User: The target is a TIGR00725 family protein: MRVSLIGGGSVPPETAATAERVGRLAGERGHTLVCGGLGGVMEAACRGARDAGGETVGILPTADPADANEFVTTPVATGLGHARNALVPLNGDAVVAVDGGPGTLSELGFALVFDRPVAGLDTHAVDGVEACDSAAEALAYVEDVVGRP

The starting antibody Fv, numbered sequentially along each chain: VH: DVQLQESGPSLVKPSQTLSLTCSVTGDSSGIKKVSWIRKFPGNRLEYMGYVTKGGTTKYNPSLKSRISITRDTSKNQYYLDLNSVTTEDTATYYCANLQKDYWGQGTLVTVSA VL: DIVLTQSPATLSVTPGNSVSLSCRASQSIDIDLHWYQQKSHESPRLLIKAGTFLASGIPSRFSGSGSGTDFTLSINSVETEDFGMYFCQQDDEIPPTFGGGTKLEIK

A model of the two together, with the target as the first chain:
């Protein structure tokens, strides 16, 4: 399935390690990673997915596909600026959120409006976001919810 | 500050149901999930399972159908039921929010005739 | 289930000396290993998250290293408040599992 990964563009090393772990597990389990294509959580998750041989889609706010981080396999330039934030959850079957800045909160809101399953790792405590303690738990949750008849 | 506190009987007879309550008090706005962990004599720890505020549960397969974890969101309380106990269920029982590293003080439950 | 083997079972140390505690996983768990301290009659306290990251409020004399199957908790210049039990815990696979513990005691 497609797993949308959302989180901050500049984050501490621990947060980046969490995102990388989510990306690696997603790649190992044959999922495509979808994200905003930039730095921080997005770059770390793409790095993890690529280490596992997974595909990564970066939906960029800018008009130049070359702005994607080096681990994106399919860059998508939009030129939409902040409006691009809605496209990340829209293009996933489920969402995993890592950490919690203001931009992450906006993407969580779009994910919930689009009725996407959302697993959270150390992110905003919002109704509709499943609180998970590990990358394995987060992926197990979204896989279970998406796989229901 | 947040406090988690276990309560319930300290002695349970074999074949009965062990029932514990975890009360969450203080600024609990960030507490969306409660896990149960037990510590056996000899310092072995076992993860038992969790329930979220939304009602999602997950149990350790080793406890199979003996375990039930529930909650009452209006009371901010979380409950553990362990059916058909034996003396091997004697342990100190903890409730915890692992994300925030909040633990109750633990309650010793002895299963004895 | 993933088995975590901690060694040694007991470690006697004079305050001021440094020690290392070992945790070995039965299969690779990447970096998904956490270290807890538990003193007598107290609840566990998180020391190290994800192999190497120091938890909030934990003194810098604690450090974690390793990945995959072999993990180490190091305590530089042990203080008297450090005596107690140390547990490793994995959450790479469900259910989470704990190691058997290492008791750190005064020599």

All structures and binding outcomes here are computational predictions, not assay results.

Before I order K to Y at VL position 49, does it hurt binding?

Advisor: Yes, predicted binding suffers badly. In the starting design, our reference, this framework lysine forms a salt bridge with target E14. With tyrosine, no reliable bound structure emerges. Losing the positive charge opposite E14 is a likely cause.

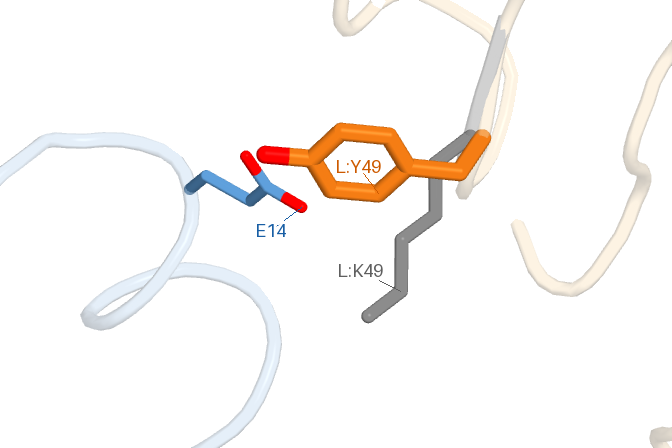
K to Y at VL position 49, laid onto the earlier pose near target E14, with the old side chain gray, the new orange and the target blue. The close-ups each come from a single predicted structure, whose polar contacts are dashed; the description keeps to bonds found in a majority of the models.

User: Does D to Q at VL position 30 make a better binder?

Advisor: No, a much worse one is predicted. This CDR-L1 aspartate lies against target R21 and forms salt bridges with R21 and R24. Neutral glutamine cannot pair charges with them, which may be why the candidate finds no convincing pose.

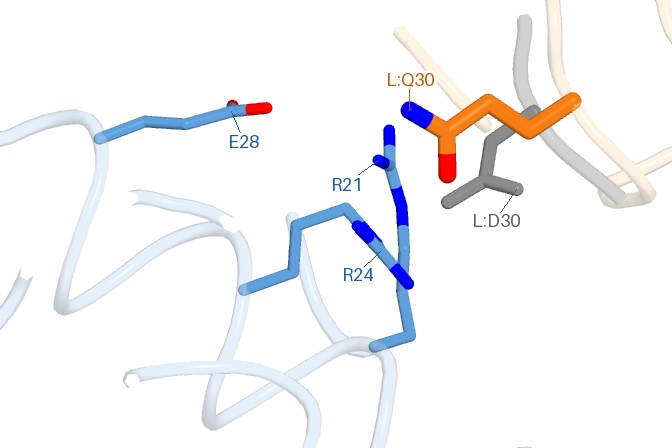
D to Q at VL position 30, with target R21, R24 and E28.

User: Is it true that L to Y at VH position 98 leaves binding unaffected?

Advisor: No, computed binding drops sharply. The CDR-H3 leucine only grazes target D133, yet with tyrosine the complex cannot be modelled with confidence. So faint a contact does not explain the loss.

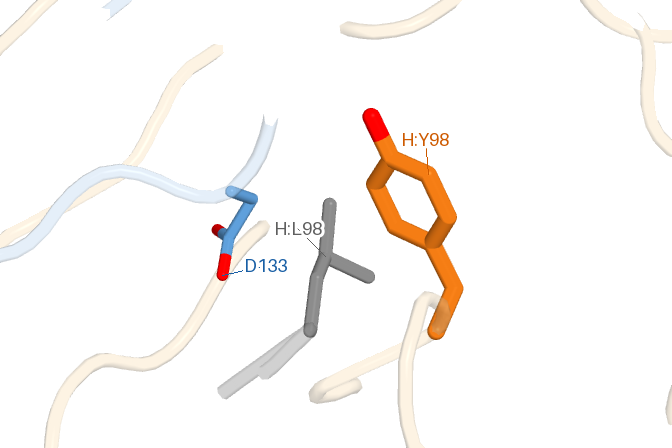
L to Y at VH position 98, with target D133.

User: Would T to Y at VH position 52 hurt the binder's grip?

Advisor: Yes, it is expected to weaken it greatly. This CDR-H2 threonine just reaches target E130, and the candidate has no dependable pose. Perhaps an aromatic ring needs more room than this spot offers.

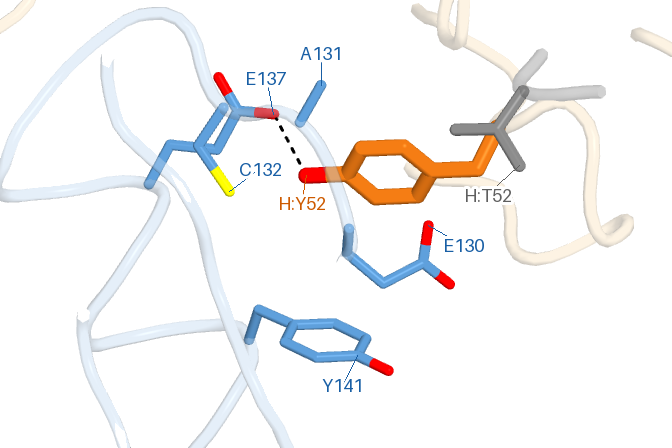
T to Y at VH position 52, with target E130, A131, C132, E137 and Y141.

User: How do D to E at VL position 30 and I to W at VL position 94 together change affinity?

Advisor: They lower predicted affinity substantially, leaving the placement uncertain. In the reference, VL D30 pairs with target R21 and R24, while VL I94 in CDR-L3 brushes target E137 and A140. Glutamate keeps the charge but adds length, and tryptophan adds bulk. Either could be responsible.

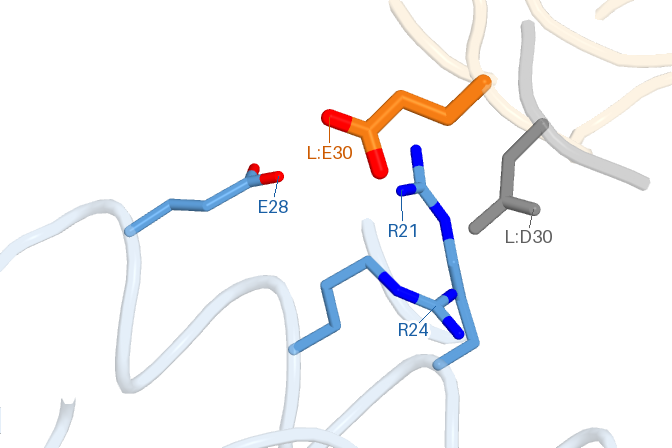
D to E at VL position 30, with target R21, R24 and E28.

User: After F to Y at VL position 53, does binding go down?

Advisor: Yes, modelled binding goes far down. The CDR-L2 phenylalanine rests on P13, E14 and A17 in a target helix. Tyrosine adds only a hydroxyl, yet yields no trustworthy pose, suggesting that this patch has little tolerance for a polar group on the ring.

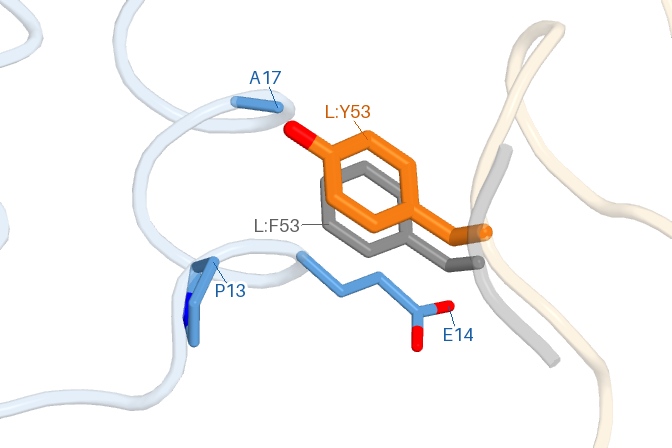
F to Y at VL position 53, with target P13, E14 and A17.

User: Before I to W at VL position 31 goes on the order sheet, does it hurt binding?

Advisor: Yes, binding is predicted to suffer heavily. This CDR-L1 isoleucine sits against target A17, while the tryptophan candidate has no clear binding mode. Alanine lets a partner approach the helix closely, so the larger ring may not fit.

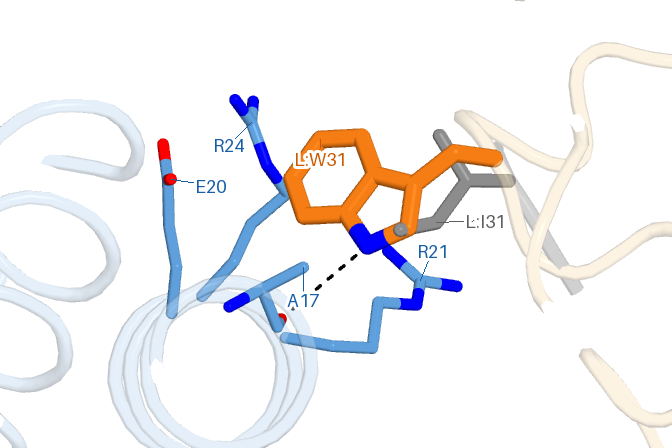
I to W at VL position 31, with target A17, E20, R21 and R24.

User: Does K to L at VH position 33 improve the binder?

Advisor: No, the prediction is far worse, and the starting design remains the reference. This CDR-H1 lysine makes salt bridges with target D133 and E137. Leucine gives no reliable complex, plausibly because it leaves those acids without their positive partner.

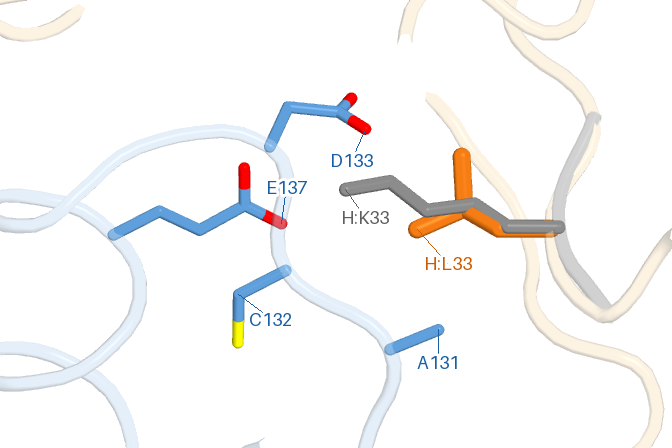
K to L at VH position 33, laid onto the earlier pose near target A131, C132, D133 and E137.

User: Is binding unaffected by K to Y at VH position 53?

Advisor: No, predicted binding rises, and this candidate becomes the reference. Neither side chain at this CDR-H2 position keeps a steady contact with the target. VH K33 gains packing against target A131, so the benefit may be indirect, but the contacts leave the mechanism unclear.

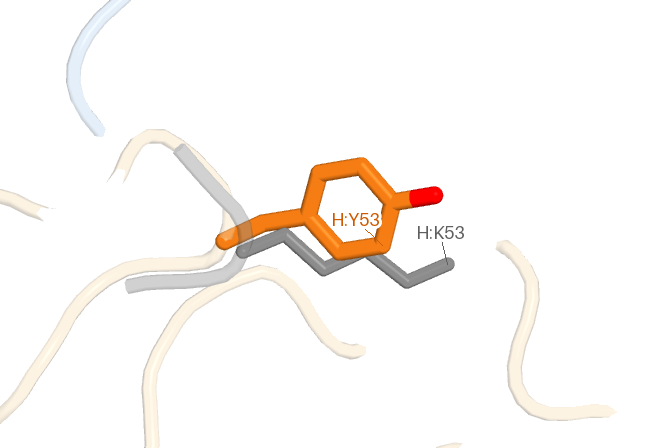
K to Y at VH position 53, with no target residue close enough to draw.

User: Would D to G at VL position 92 loosen the grip?

Advisor: No, it greatly improves the computed grip, and the swap joins the reference. The CDR-L3 aspartate forms a salt bridge with target R21, whereas glycine merely skims R21 and A136. Meanwhile VL I31 regains its packing on target A17. Since VL D30 and D32 already pair with that arginine, another acid may be dispensable, and glycine may let the loop settle better.

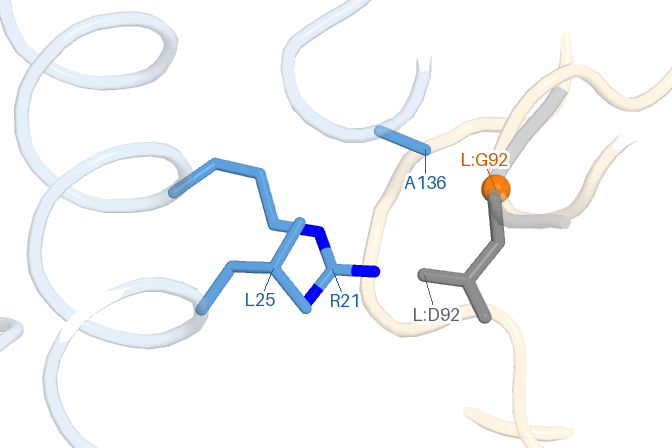
D to G at VL position 92, with target R21, L25 and A136.

User: How does G to Q at VH position 54 change affinity?

Advisor: Predicted affinity is about unchanged, so the reference keeps glycine. That CDR-H2 glycine has no lasting target contact. Glutamine lies against target G128 and hydrogen bonds to its backbone and to target E130. The cost of ordering a flexible side chain and stripping its water may cancel the gain.

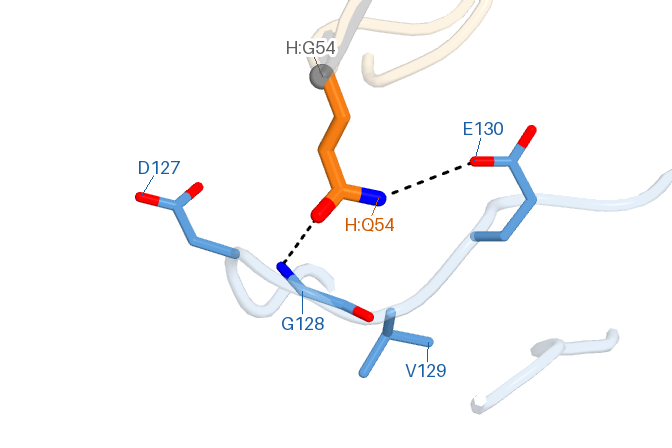
G to Q at VH position 54, with target D127, G128, V129 and E130.

User: After I to F at VL position 29 and F to N at VL position 53, does binding fall?

Advisor: Yes, it falls steeply in the prediction, with no well-defined pose. VL I29 in CDR-L1 hardly reaches target R21, while VL F53 covers target P13, E14 and A17. Small, polar asparagine probably cannot replace that ring, though the added bulk at VL position 29 could also matter.

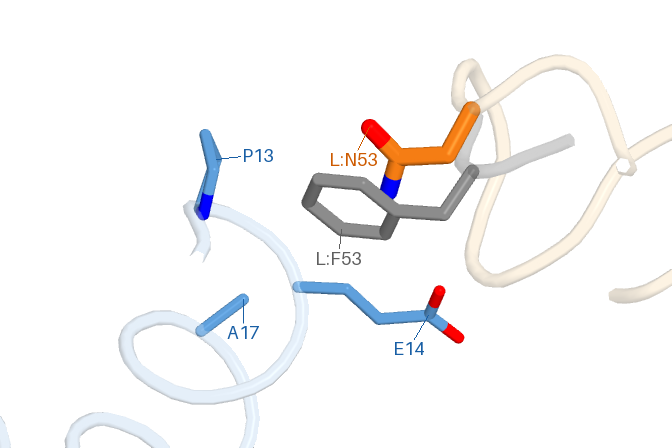
F to N at VL position 53, with target P13, E14 and A17.

User: Before I order T to S at VH position 52, does it harm binding?

Advisor: No, it is predicted to be essentially neutral, and the reference retains threonine. Threonine packs against target E130, and serine hydrogen bonds to it. Given the tyrosine result, a small side chain with a hydroxyl seems to suit this position.

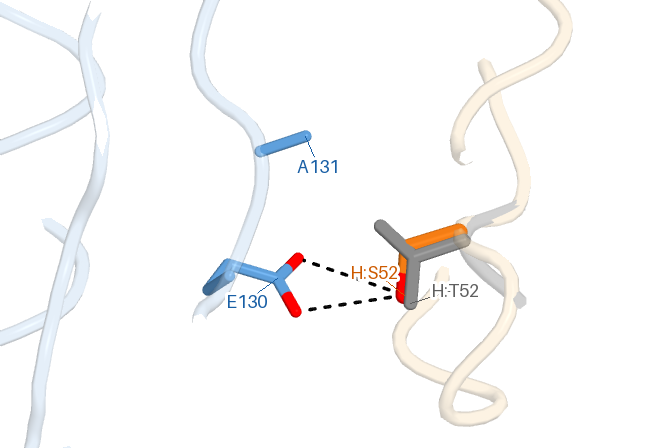
T to S at VH position 52, with target E130 and A131.

User: Do K to R at VH position 32 and Q to R at VH position 99 make a better binder?

Advisor: Yes, the predictions say they do, and both enter the reference. VH R32 in CDR-H1 keeps the lysine's packing on target A125 and salt bridge with D127. In CDR-H3, VH Q99 hydrogen bonds to target D122. Arginine turns that into a salt bridge, lies along target D122 and D133, and hydrogen bonds to the D133 backbone. VL K49 also gains packing on target E14. Extra positive charge on an acidic patch is a plausible explanation, but neither swap is tested alone.

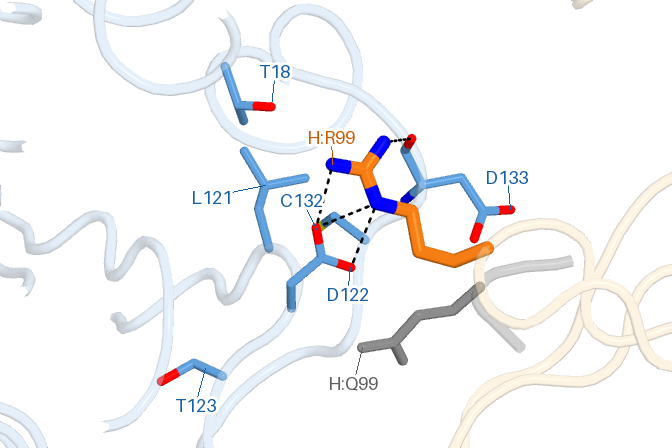
Q to R at VH position 99, with target T18, L121, D122, T123, C132 and D133.

User: Is it true that I to D at VL position 31 with I to M at VL position 94 leaves binding unaffected?

Advisor: No, expected binding drops a long way. Aspartate loses the isoleucine's contact with target A17. Methionine packs on target E137, which VL I94 only brushes, but VH Y50 loses its hydrogen bond to that glutamate. Either the lost nonpolar contact or the disturbed hydrogen bond could contribute, and neither swap is kept.

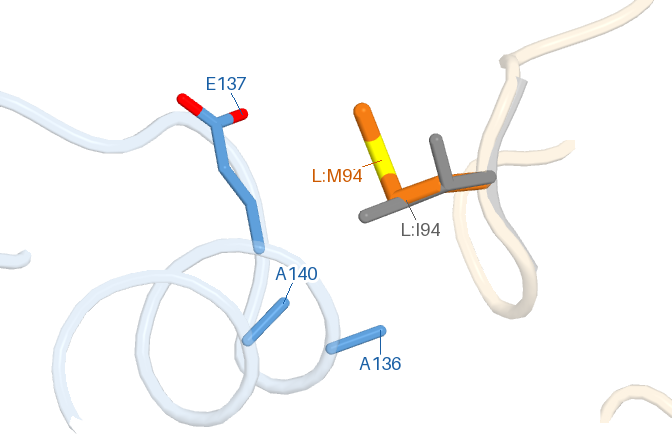
I to M at VL position 94, with target A136, E137 and A140.

User: Would L to E at VH position 98 hurt the grip?

Advisor: Yes, it severely weakens modelled binding, so leucine stays. Both residues only graze target D133. VH K100 gains a salt bridge to that aspartate and VL I94 packs on target E137, but VH R32 loses its bridge to target D127, and VH T52 loses its hydrogen bond and packing with target E130. An added acid near this acidic surface may shift the VH loops.

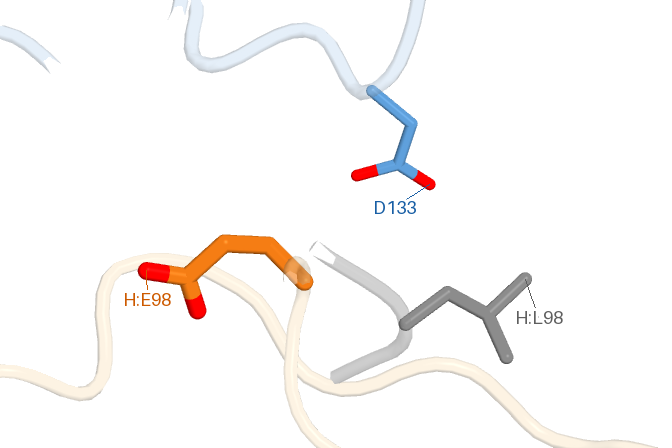
L to E at VH position 98, with target D133.

User: How does Y to P at VH position 50 change affinity?

Advisor: Computed affinity stays about level, and the reference stands. The CDR-H2 tyrosine packs against target E137 and hydrogen bonds to it, while proline scarcely reaches it. Those contacts appear dispensable, which argues against blaming that hydrogen bond alone for the earlier drop with VL D31 and M94.

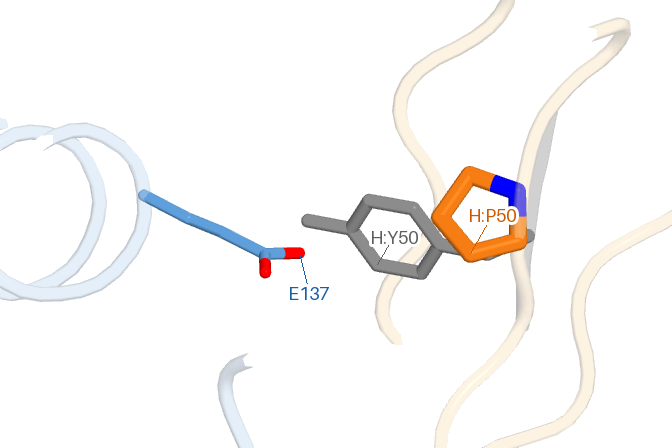
Y to P at VH position 50, with target E137.

User: Which design is best overall?

Advisor: The current reference, predicted to bind far better than the start, with a confidently modelled interface. It carries K to R at VH position 32, K to Y at VH position 53, Q to R at VH position 99 and D to G at VL position 92: VH: DVQLQESGPSLVKPSQTLSLTCSVTGDSSGIRKVSWIRKFPGNRLEYMGYVTYGGTTKYNPSLKSRISITRDTSKNQYYLDLNSVTTEDTATYYCANLRKDYWGQGTLVTVSA VL: DIVLTQSPATLSVTPGNSVSLSCRASQSIDIDLHWYQQKSHESPRLLIKAGTFLASGIPSRFSGSGSGTDFTLSINSVETEDFGMYFCQQDGEIPPTFGGGTKLEIK

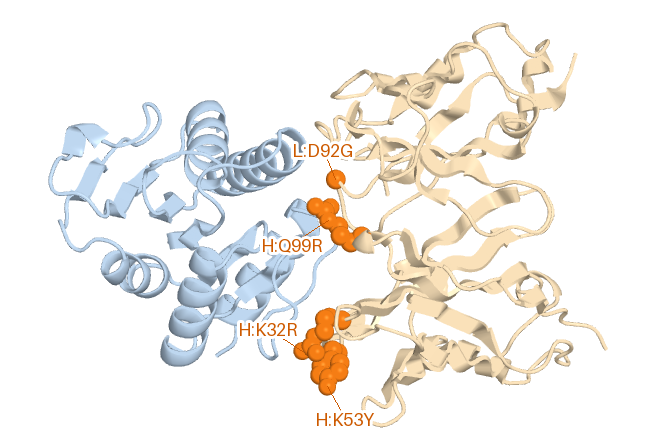
The final complex, with the target pale blue, the binder pale orange and side chains that differ from the start as orange spheres.

User: What does this target want from a binder?

Advisor: The predictions favor matched charges. Positive VH R32, K33 and R99 meet the target's acidic D127, D133, E137 and D122, and VL K49 meets target E14. Acidic VL D30 and D32 face target R21, with the former also reaching target R24. Nonpolar VL I31 and F53 cover the helix around target A17, and VL D91 makes a backbone hydrogen bond with target S134.

They also favor glycine over aspartate at VL position 92, tyrosine over lysine at VH position 53, and threonine or serine at VH position 52. VH positions 50 and 54 tolerate the swaps tried, so extra contacts alone promise little.

They disfavor removing the charge at VH position 33 or VL positions 30 and 49, placing large rings at VH position 52 or VL position 31, making VL F53 more polar, and replacing VH L98 with tyrosine or glutamate.